User: How can a small protein grip a site that mixes oily side chains with charged groups and exposed loop backbone? The target is a carboxypeptidase regulatory-like domain-containing protein from Hyphomicrobiales, and the binder is a 71-residue minibinder.

Target: MRFSGVILACVFVSGCQSTSSTAPPVRFDAQAAQFIHEKGPHRIEGQALFITRDGTPHQLTGETVRLVPATSYAVARFRAFYRGRSSIPAMWIPSVDADRTYASYTRTTRARAGGVFSFDHVAPGTYFVTAQKIYTAKGSFTPEGATMYETVRVSPDQPAVAVTLVGREEGRF

Starting binder: MKKYTPEELKEKIKSYLEEYKKFGGPEYEISVDENNEATVIIYQKNIFGEKKKIGIMKFDEDVLDAKVSPA

Computed backbone of the complex, before any changes:
């Protein structure tokens, strides 16, 4: 007496796969980003500057500044978008898609006179602070300006932390 | 009297703008009116996926010919 052999259907079915994926497969995780909504006793203070192609500095008065929780999704996304830099010119900005709720897991403010901005009631944690100035010159289809960010660590032991954002409008390669 | 139909003009604009798509993410909305005046609205998505208008161009077919001449 013998029982039947179990199968041996060991043909490799997965032989035809290589995804042509482009970006790292980190998905947006709203729960990981939730701490952006927590109130804490800390303050982020800063100034946003923009250097035009001729080297002239400008203050980003009136522009939106965003506070972003530095989740693994945000870290991967900012690294890919900025290509390891803290500022990229407008022509480097790639085509992007994002989860529709991503923007709602940020806080916004506007830079005031002097390019000065602040975020109050920030909980301890790691954040990105980001701003941009993007436009087209008269008679041009070409985007000009820059987008910029910096990493800010809000420590429980410090009531405030300072950051300076500098965007650079550079020529093409 | 016109060099192009509105459809031909729109296609020429599309072809011209394809060069800019190769360098990044601008998106374009093209319309052409009955006088062959073209309007192109230029958009850029930010890192959060929000589509922002960053510019607008208006021109007629003579200006377009000057811009899209073969290089």
């Amino acid at each position: 007496m013998r029982f039947s052999g179990v199968i041996l259907a060991c043909v490799f079915v997965s032989g035809c796969q290589s995804t042509s994926s482009t970006a790292p497969p980190v998905r947006f995780d709203a729960q990981a980003a939730q701490f952006i909504h927590e109130k804490g006793p800390h303050r982020i203070e800063g100034q946003a500057l923009f250097i035009t192609r001729d080297g002239t500095p400008h203050q980003l008065t009136g522009e939106t500044v965003r506070l972003v929780p530095a989740t693994s999704y945000a870290v991967a996304r900012f690294r890919a978008f900025y290509r390891g830099r803290s500022s990229i010119p407008a022509m480097w900005i790639p085509s992007v898609d994002a989860d529709r709720t991503y923007a709602s897991y940020t806080r916004t403010t506007r830079a005031r006179a002097g390019g000065v901005f602040s975020f109050d009631h920030v909980a301890p944690g790691t954040y990105f602070v980001t701003a941009q100035k993007i436009y087209t010159a008269k008679g041009s289809f070409t985007p000009e300006g820059a987008t910029m960010y910096e990493t800010v660590r809000v420590s429980p032991d410090q009531p405030a932390v300072a950051v300076t954002l500098v965007g650079r409008e550079e020529g093409r390669f | 009297m016109k060099k192009y139909t509105p459809e031909e003009l729109k296609e020429k604009i599309k072809s011209y703008l394809e060069e800019y798509k190769k360098f990044g993410g601008p998106e374009y909305e093209i319309s052409v009116d009955e006088n062959n005046e073209a309007t192109v609205i230029i958009y850029q998505k930010n890192i959060f996926g929000e589509k922002k208008k960053i510019g607008i161009m208006k021109f007629d077919e003579d200006v377009l010919d000057a811009k899209v001449s073969p290089a």

Model: It needs to cover the nonpolar surface while finding partners for any polar groups it buries. All structures and outcomes here come from computation, with no assay behind them.

Initially, binder Y16, L17, Y20, Y28, V40, I42, M57 and F59 gather around F141 in a target loop. Elsewhere, binder I47 lies against target R77, F78 and F81, while binder F48 meets target R66, V68, Y102, A103, T106 and T130. Each step edits the baseline, the best binder so far.

User: Is I54→K predicted to raise affinity?

Model: No, predicted affinity falls sharply. In the binder's third strand, I54 rests on target I134, T136 and P143 and pairs its backbone with T136. With lysine, the model finds no reliable pose, probably because this largely nonpolar patch offers a charge nothing in return for shedding water.

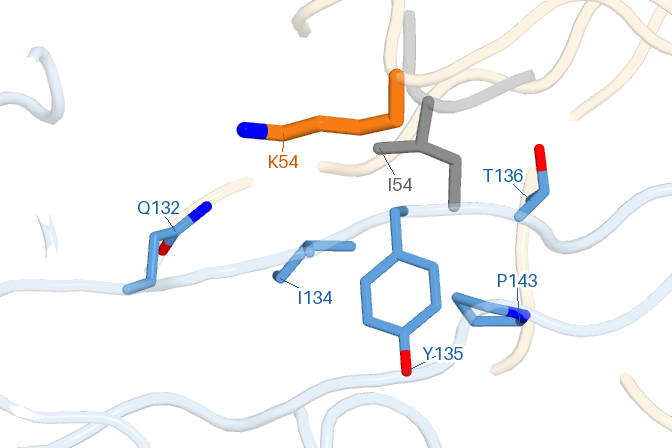
I54→K near target I134, T136 and P143, with the old side chain gray, the new one orange and target residues blue. Each close-up shows one of several predicted models, with close polar atoms joined by dashes; the text follows the consensus of the predictions, so the two can differ.

User: Does Q44→E/I47→F cost us anything in modelled binding?

Model: Yes, a great deal. Binder Q44, in the second strand, touches target I93, and I47 sits in the following loop against target R77, F78 and F81. The variant cannot be placed confidently. A new charge beside I93 or a rigid ring at 47 could each be responsible.

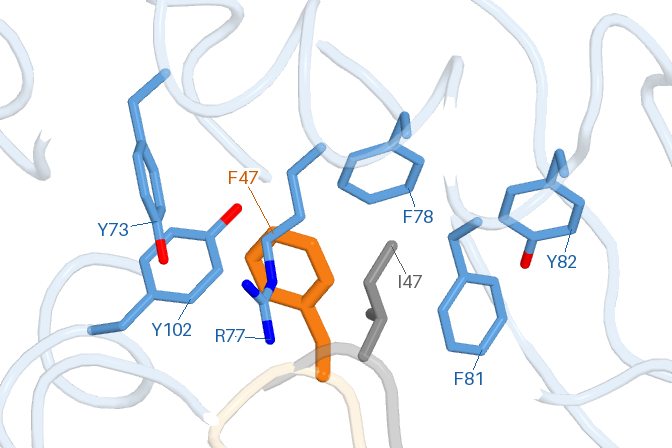
I47→F, overlaid on the earlier pose, near target R77, F78, F81 and Y82.

User: Is predicted binding lower or higher after M57→Q?

Model: Higher, so Q57 enters the baseline. Methionine on the third strand simply leans on target G139, S140 and F141. Glutamine keeps those contacts and adds hydrogen bonds to target T136 and the backbone of A137, G139 and S140. Its amide both donates and accepts, which plausibly suits this loop's exposed peptide groups.

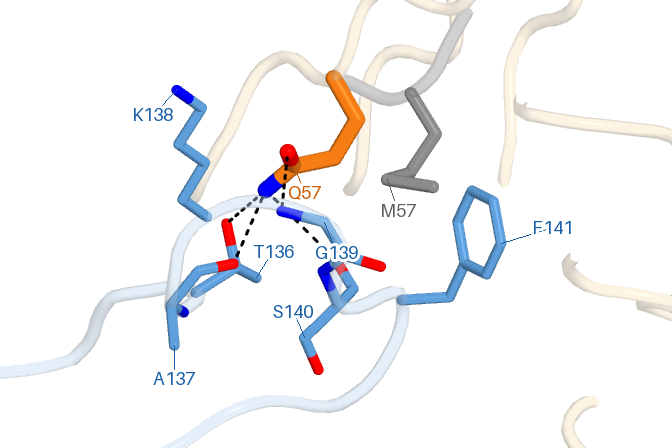
M57→Q beside the target loop from T136 to F141.

User: Does Y28→K/I54→F impair binding in the model?

Model: Yes, severely, leaving no trustworthy pose. Y28, in the binder's first strand, contacts target F141 and hydrogen-bonds to its backbone. Lysine may be a poor neighbor for that ring, and phenylalanine may crowd isoleucine's place against target I134, T136 and P143. The two effects cannot be separated.

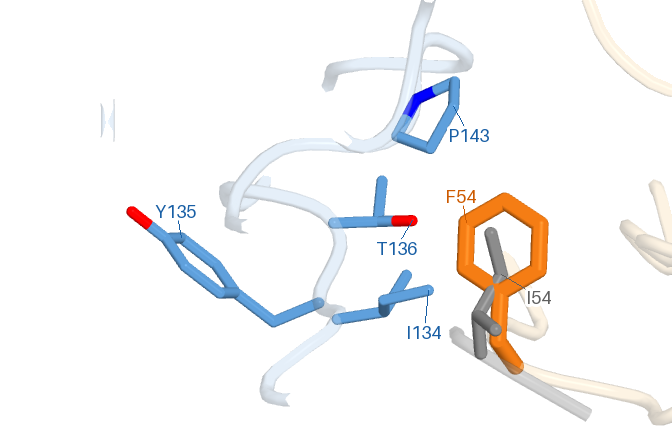
I54→F near target I134, T136 and P143.

User: Is V40→R/F59→Y a predicted gain in affinity?

Model: No, it is a large predicted loss, with no dependable pose. Binder V40 and F59, on the second and third strands, both touch target F141, and F59 also reaches G139. Arginine's bulk and charge in this nonpolar cluster seem the likelier problem, though tyrosine's hydroxyl could contribute.

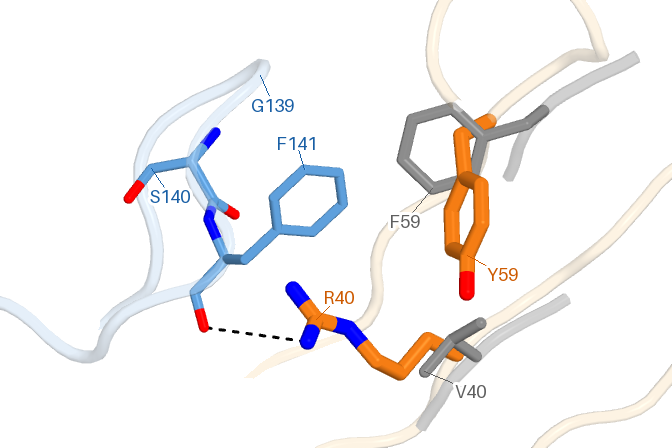
V40→R/F59→Y near target G139, S140 and F141.

User: Does I42→N/I54→A carry a predicted cost?

Model: Yes, modelled binding weakens. On the second strand, asparagine replaces I42's packing against target T136 with a hydrogen bond. Alanine bonds to T136 through its backbone but gives up I54's packing on target I134, T136 and P143. Binder Q57 also loses its T136 bond. The new polar contacts apparently cannot make up for these losses.

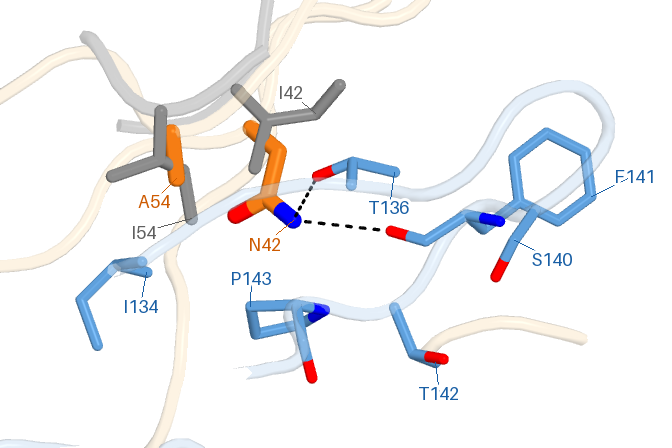
I42→N/I54→A near target I134, T136, F141 and P143.

User: Where does predicted binding go after I47→W?

Model: Lower. Tryptophan keeps the backbone hydrogen bond to target R77 and still touches F81 and Y82. However, it stops packing against R77 and F78, reaching instead toward target I88, I93, P94 and T147, and binder Q44 loses I93. The larger ring seems to fit isoleucine's niche poorly, despite its wider reach.

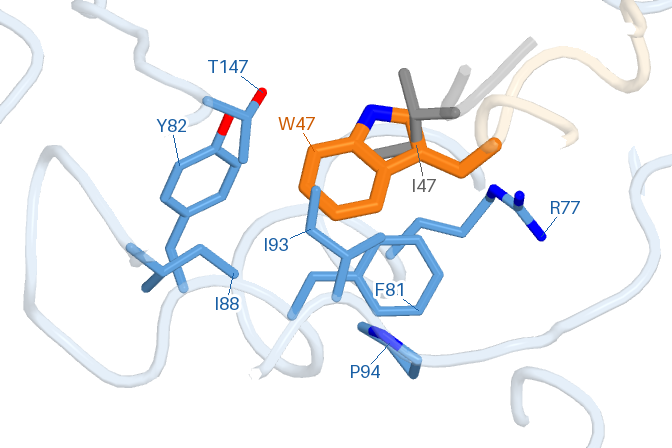
I47→W among target R77, F81, Y82, I88, I93 and P94.

User: Is I42→K expected to impair binding?

Model: Yes, predicted binding is badly impaired, and no convincing pose emerges. Binder I42 lies against target T136, bordering the cluster around F141. Lysine would probably bury a charge there without a partner.

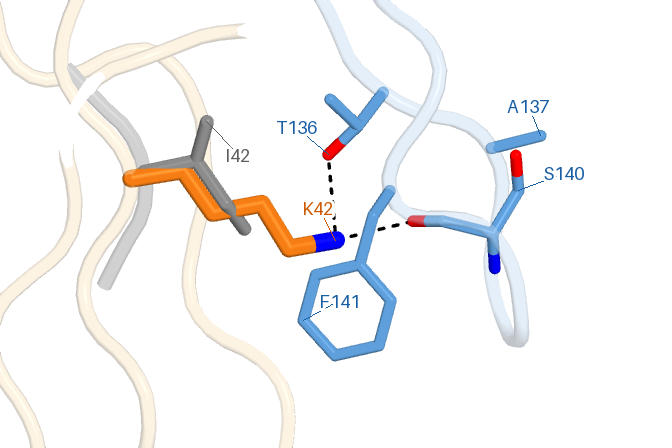
I42→K near target T136, S140 and F141.

User: Does Y28→F/F59→V increase predicted affinity?

Model: Yes, and both edits join the baseline. Both residues still touch target F141, although F28 lacks tyrosine's hydrogen bond and V59 no longer reaches target G139. Binder Y20 gains contact with F141, and binder F23 and G24 engage target M91, with G24 leaving S95. Trimming the cluster may let it settle better, but neither edit can be credited alone.

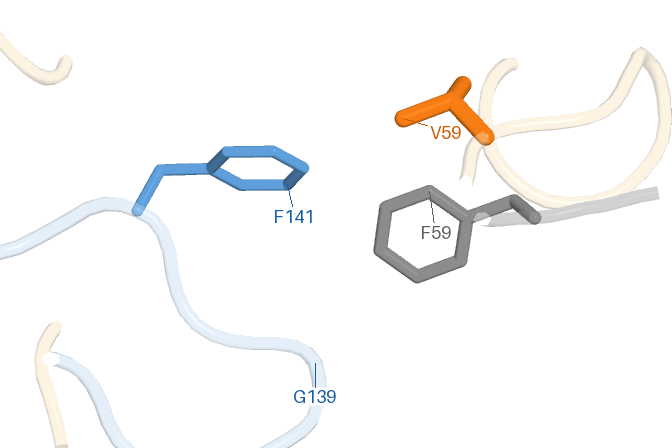
F59→V near target G139 and F141.

User: Do we lose any modelled binding with V40→I?

Model: No, predicted binding holds about level, and the baseline keeps valine. Isoleucine touches target F141 just as valine does, while binder V59 loses its contact with that ring. The cluster appears to tolerate an extra carbon without benefiting from it.

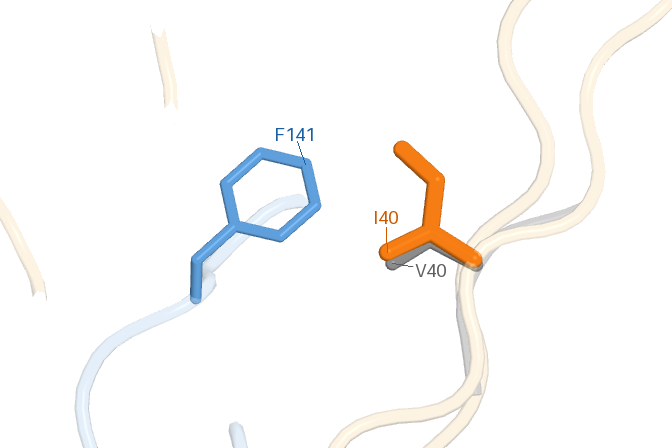
V40→I beside target F141.

User: Is binding computed to be lower or higher after E50→A?

Model: Lower. At the start of the binder's third strand, E50 forms a salt bridge with target R66 and touches A103. Alanine makes no lasting contact with the target. Since binder F48 also lies against R66, glutamate may usefully offset a partly covered charge.

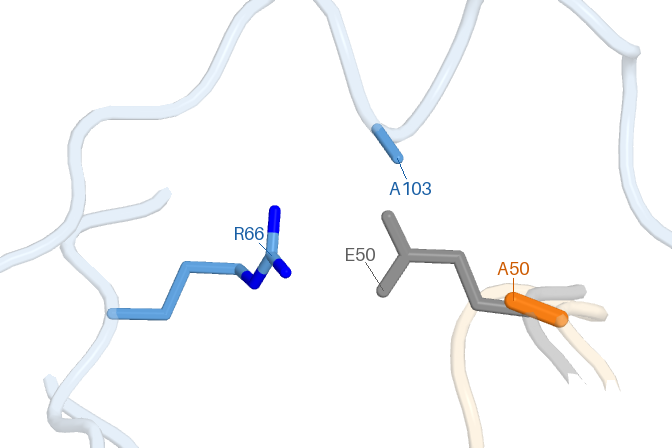
E50→A near target R66 and A103.

User: Does Q57→L impair predicted binding?

Model: Yes, it does. Leucine still covers target G139, S140 and F141, but all of glutamine's hydrogen bonds to the loop disappear. Together with the earlier methionine, this suggests that nonpolar bulk alone serves the position less well than an amide.

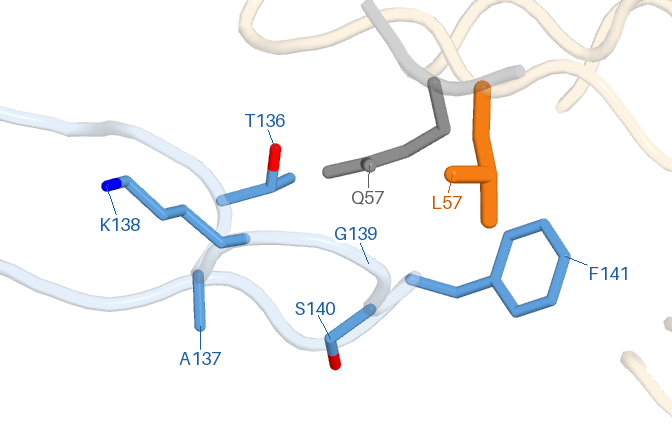
Q57→L beside target T136 through F141.

User: Should we expect an affinity gain from Q44→Y?

Model: No, predicted affinity drops. In this baseline, glutamine hydrogen-bonds to the backbone of target A90 and touches I93 and P143. Tyrosine keeps I93 and adds I134, but loses the other two. Binder I54's backbone pairing with target T136 and Q57's bond to it also go, so the ring may disturb its neighbors.

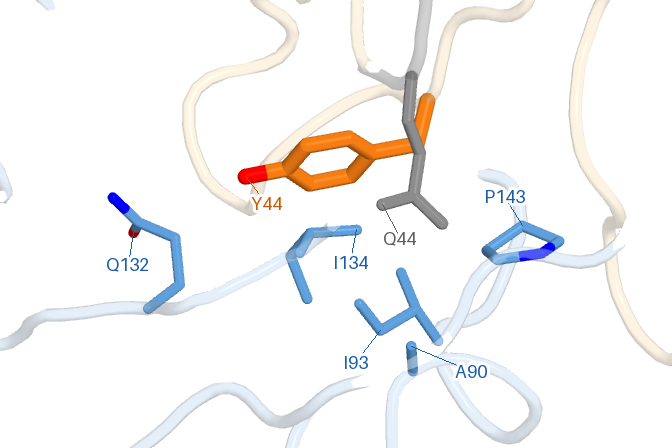
Q44→Y among target A90, I93, I134 and P143.

User: Does N46→F/Q57→E cost us anything in the prediction?

Model: Yes, modelled binding declines. Binder N46, ending the second strand, only grazes the target, whereas phenylalanine lies against target I93, Q132 and I134. Glutamate at 57 keeps only the hydrogen bond to target G139, probably because a carboxylate cannot donate as an amide does. Binder Q44 also loses its bond to target A90, so either edit could be at fault.

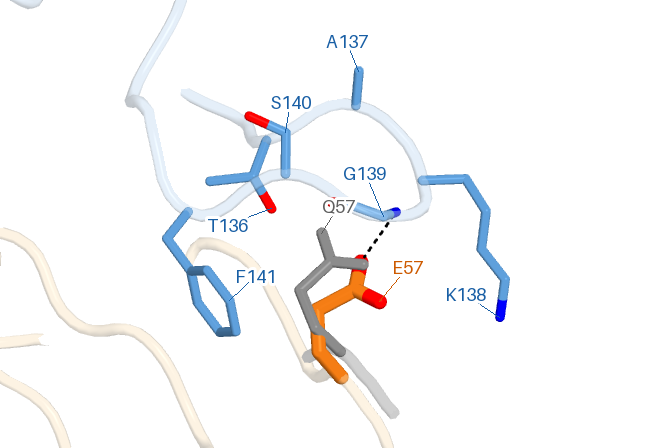
Q57→E beside target T136 through F141.

User: Does P26→I leave predicted binding lower or higher?

Model: Higher, and I26 goes into the baseline. Both residues touch target P143 from the binder's first strand, so that contact alone does not explain it. Nearby, binder F23 gains P143 and G25 bonds to target S95, though G24's bond to target M91 and K45's salt bridge to target D97 are lost. Removing proline's constraint may let the preceding loop adjust.

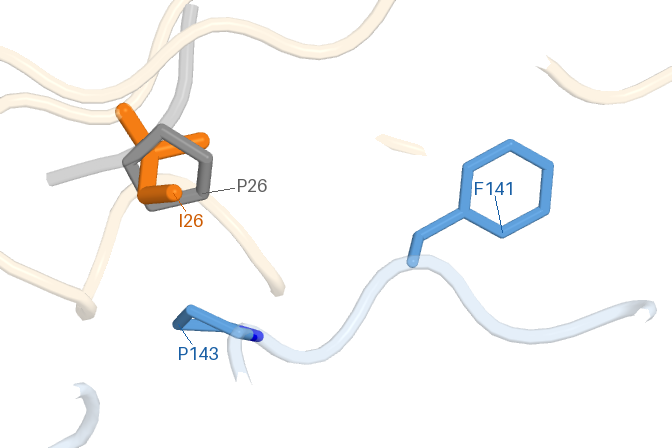
P26→I near target F141 and P143.

User: Does I47→G/Q57→L impair modelled binding?

Model: Yes, greatly, and the pose shifts. Glycine keeps the backbone bond to target R77 and adds one to D99, but all of isoleucine's packing on R77, F78, F81 and Y82 is gone. Leucine again forfeits the loop hydrogen bonds. Q57→L alone did less harm on an earlier baseline, suggesting that losing the side chain at 47 deepens the damage.

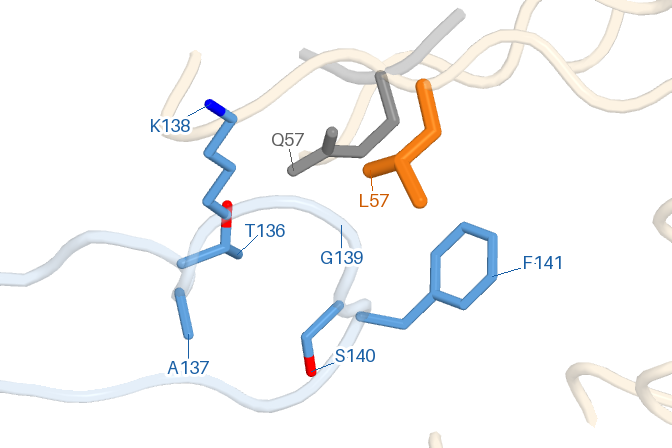
Q57→L next to the target loop spanning T136 to F141.

User: Which design comes out best overall?

Model: The one carrying P26→I/Y28→F/M57→Q/F59→V. It has a confidently modelled interface and is predicted to bind far better than the starting binder.

Final binder: MKKYTPEELKEKIKSYLEEYKKFGGIEFEISVDENNEATVIIYQKNIFGEKKKIGIQKVDEDVLDAKVSPA

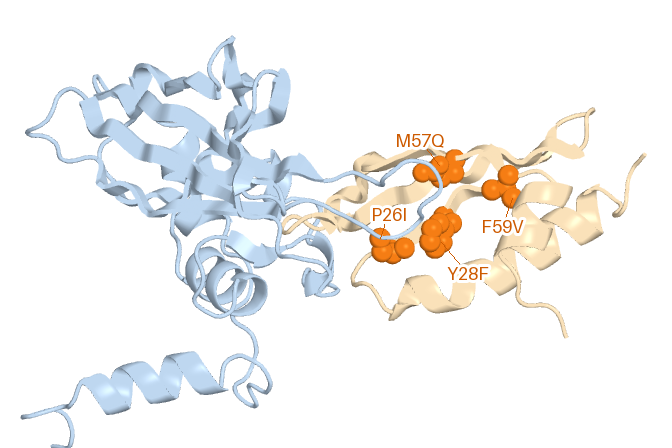
The whole final complex, with the target pale blue, the binder pale orange and side chains that differ from the start as orange spheres.

User: What does this target want from a binder?

Model: The predictions favor a largely nonpolar cradle for target F141, built from binder Y16, L17, Y20, F28, V40 and I42, with valine or isoleucine acceptable at 40. They favor F28 and V59 as a pair, and isoleucine over proline at 26, beside target P143.

Medium-sized, branched side chains fare best at two other spots: binder I54 against target I134, T136 and P143, and I47 against target R77, F78, F81 and Y82. Binder F48 makes broad contact, but no step tests it.

The predictions also favor polar groups with specific partners: binder Q57 for the target's T136–S140 loop, Q44 for the backbone of target A90, and E50 for target R66.

They argue against lysine at 42 or 54, large rings at 44 or 47, and giving up the amide at 57. Less certainly, since these edits come in pairs, they disfavor positive charge at 28 or 40 and stripping back the side chains at 47 or 54.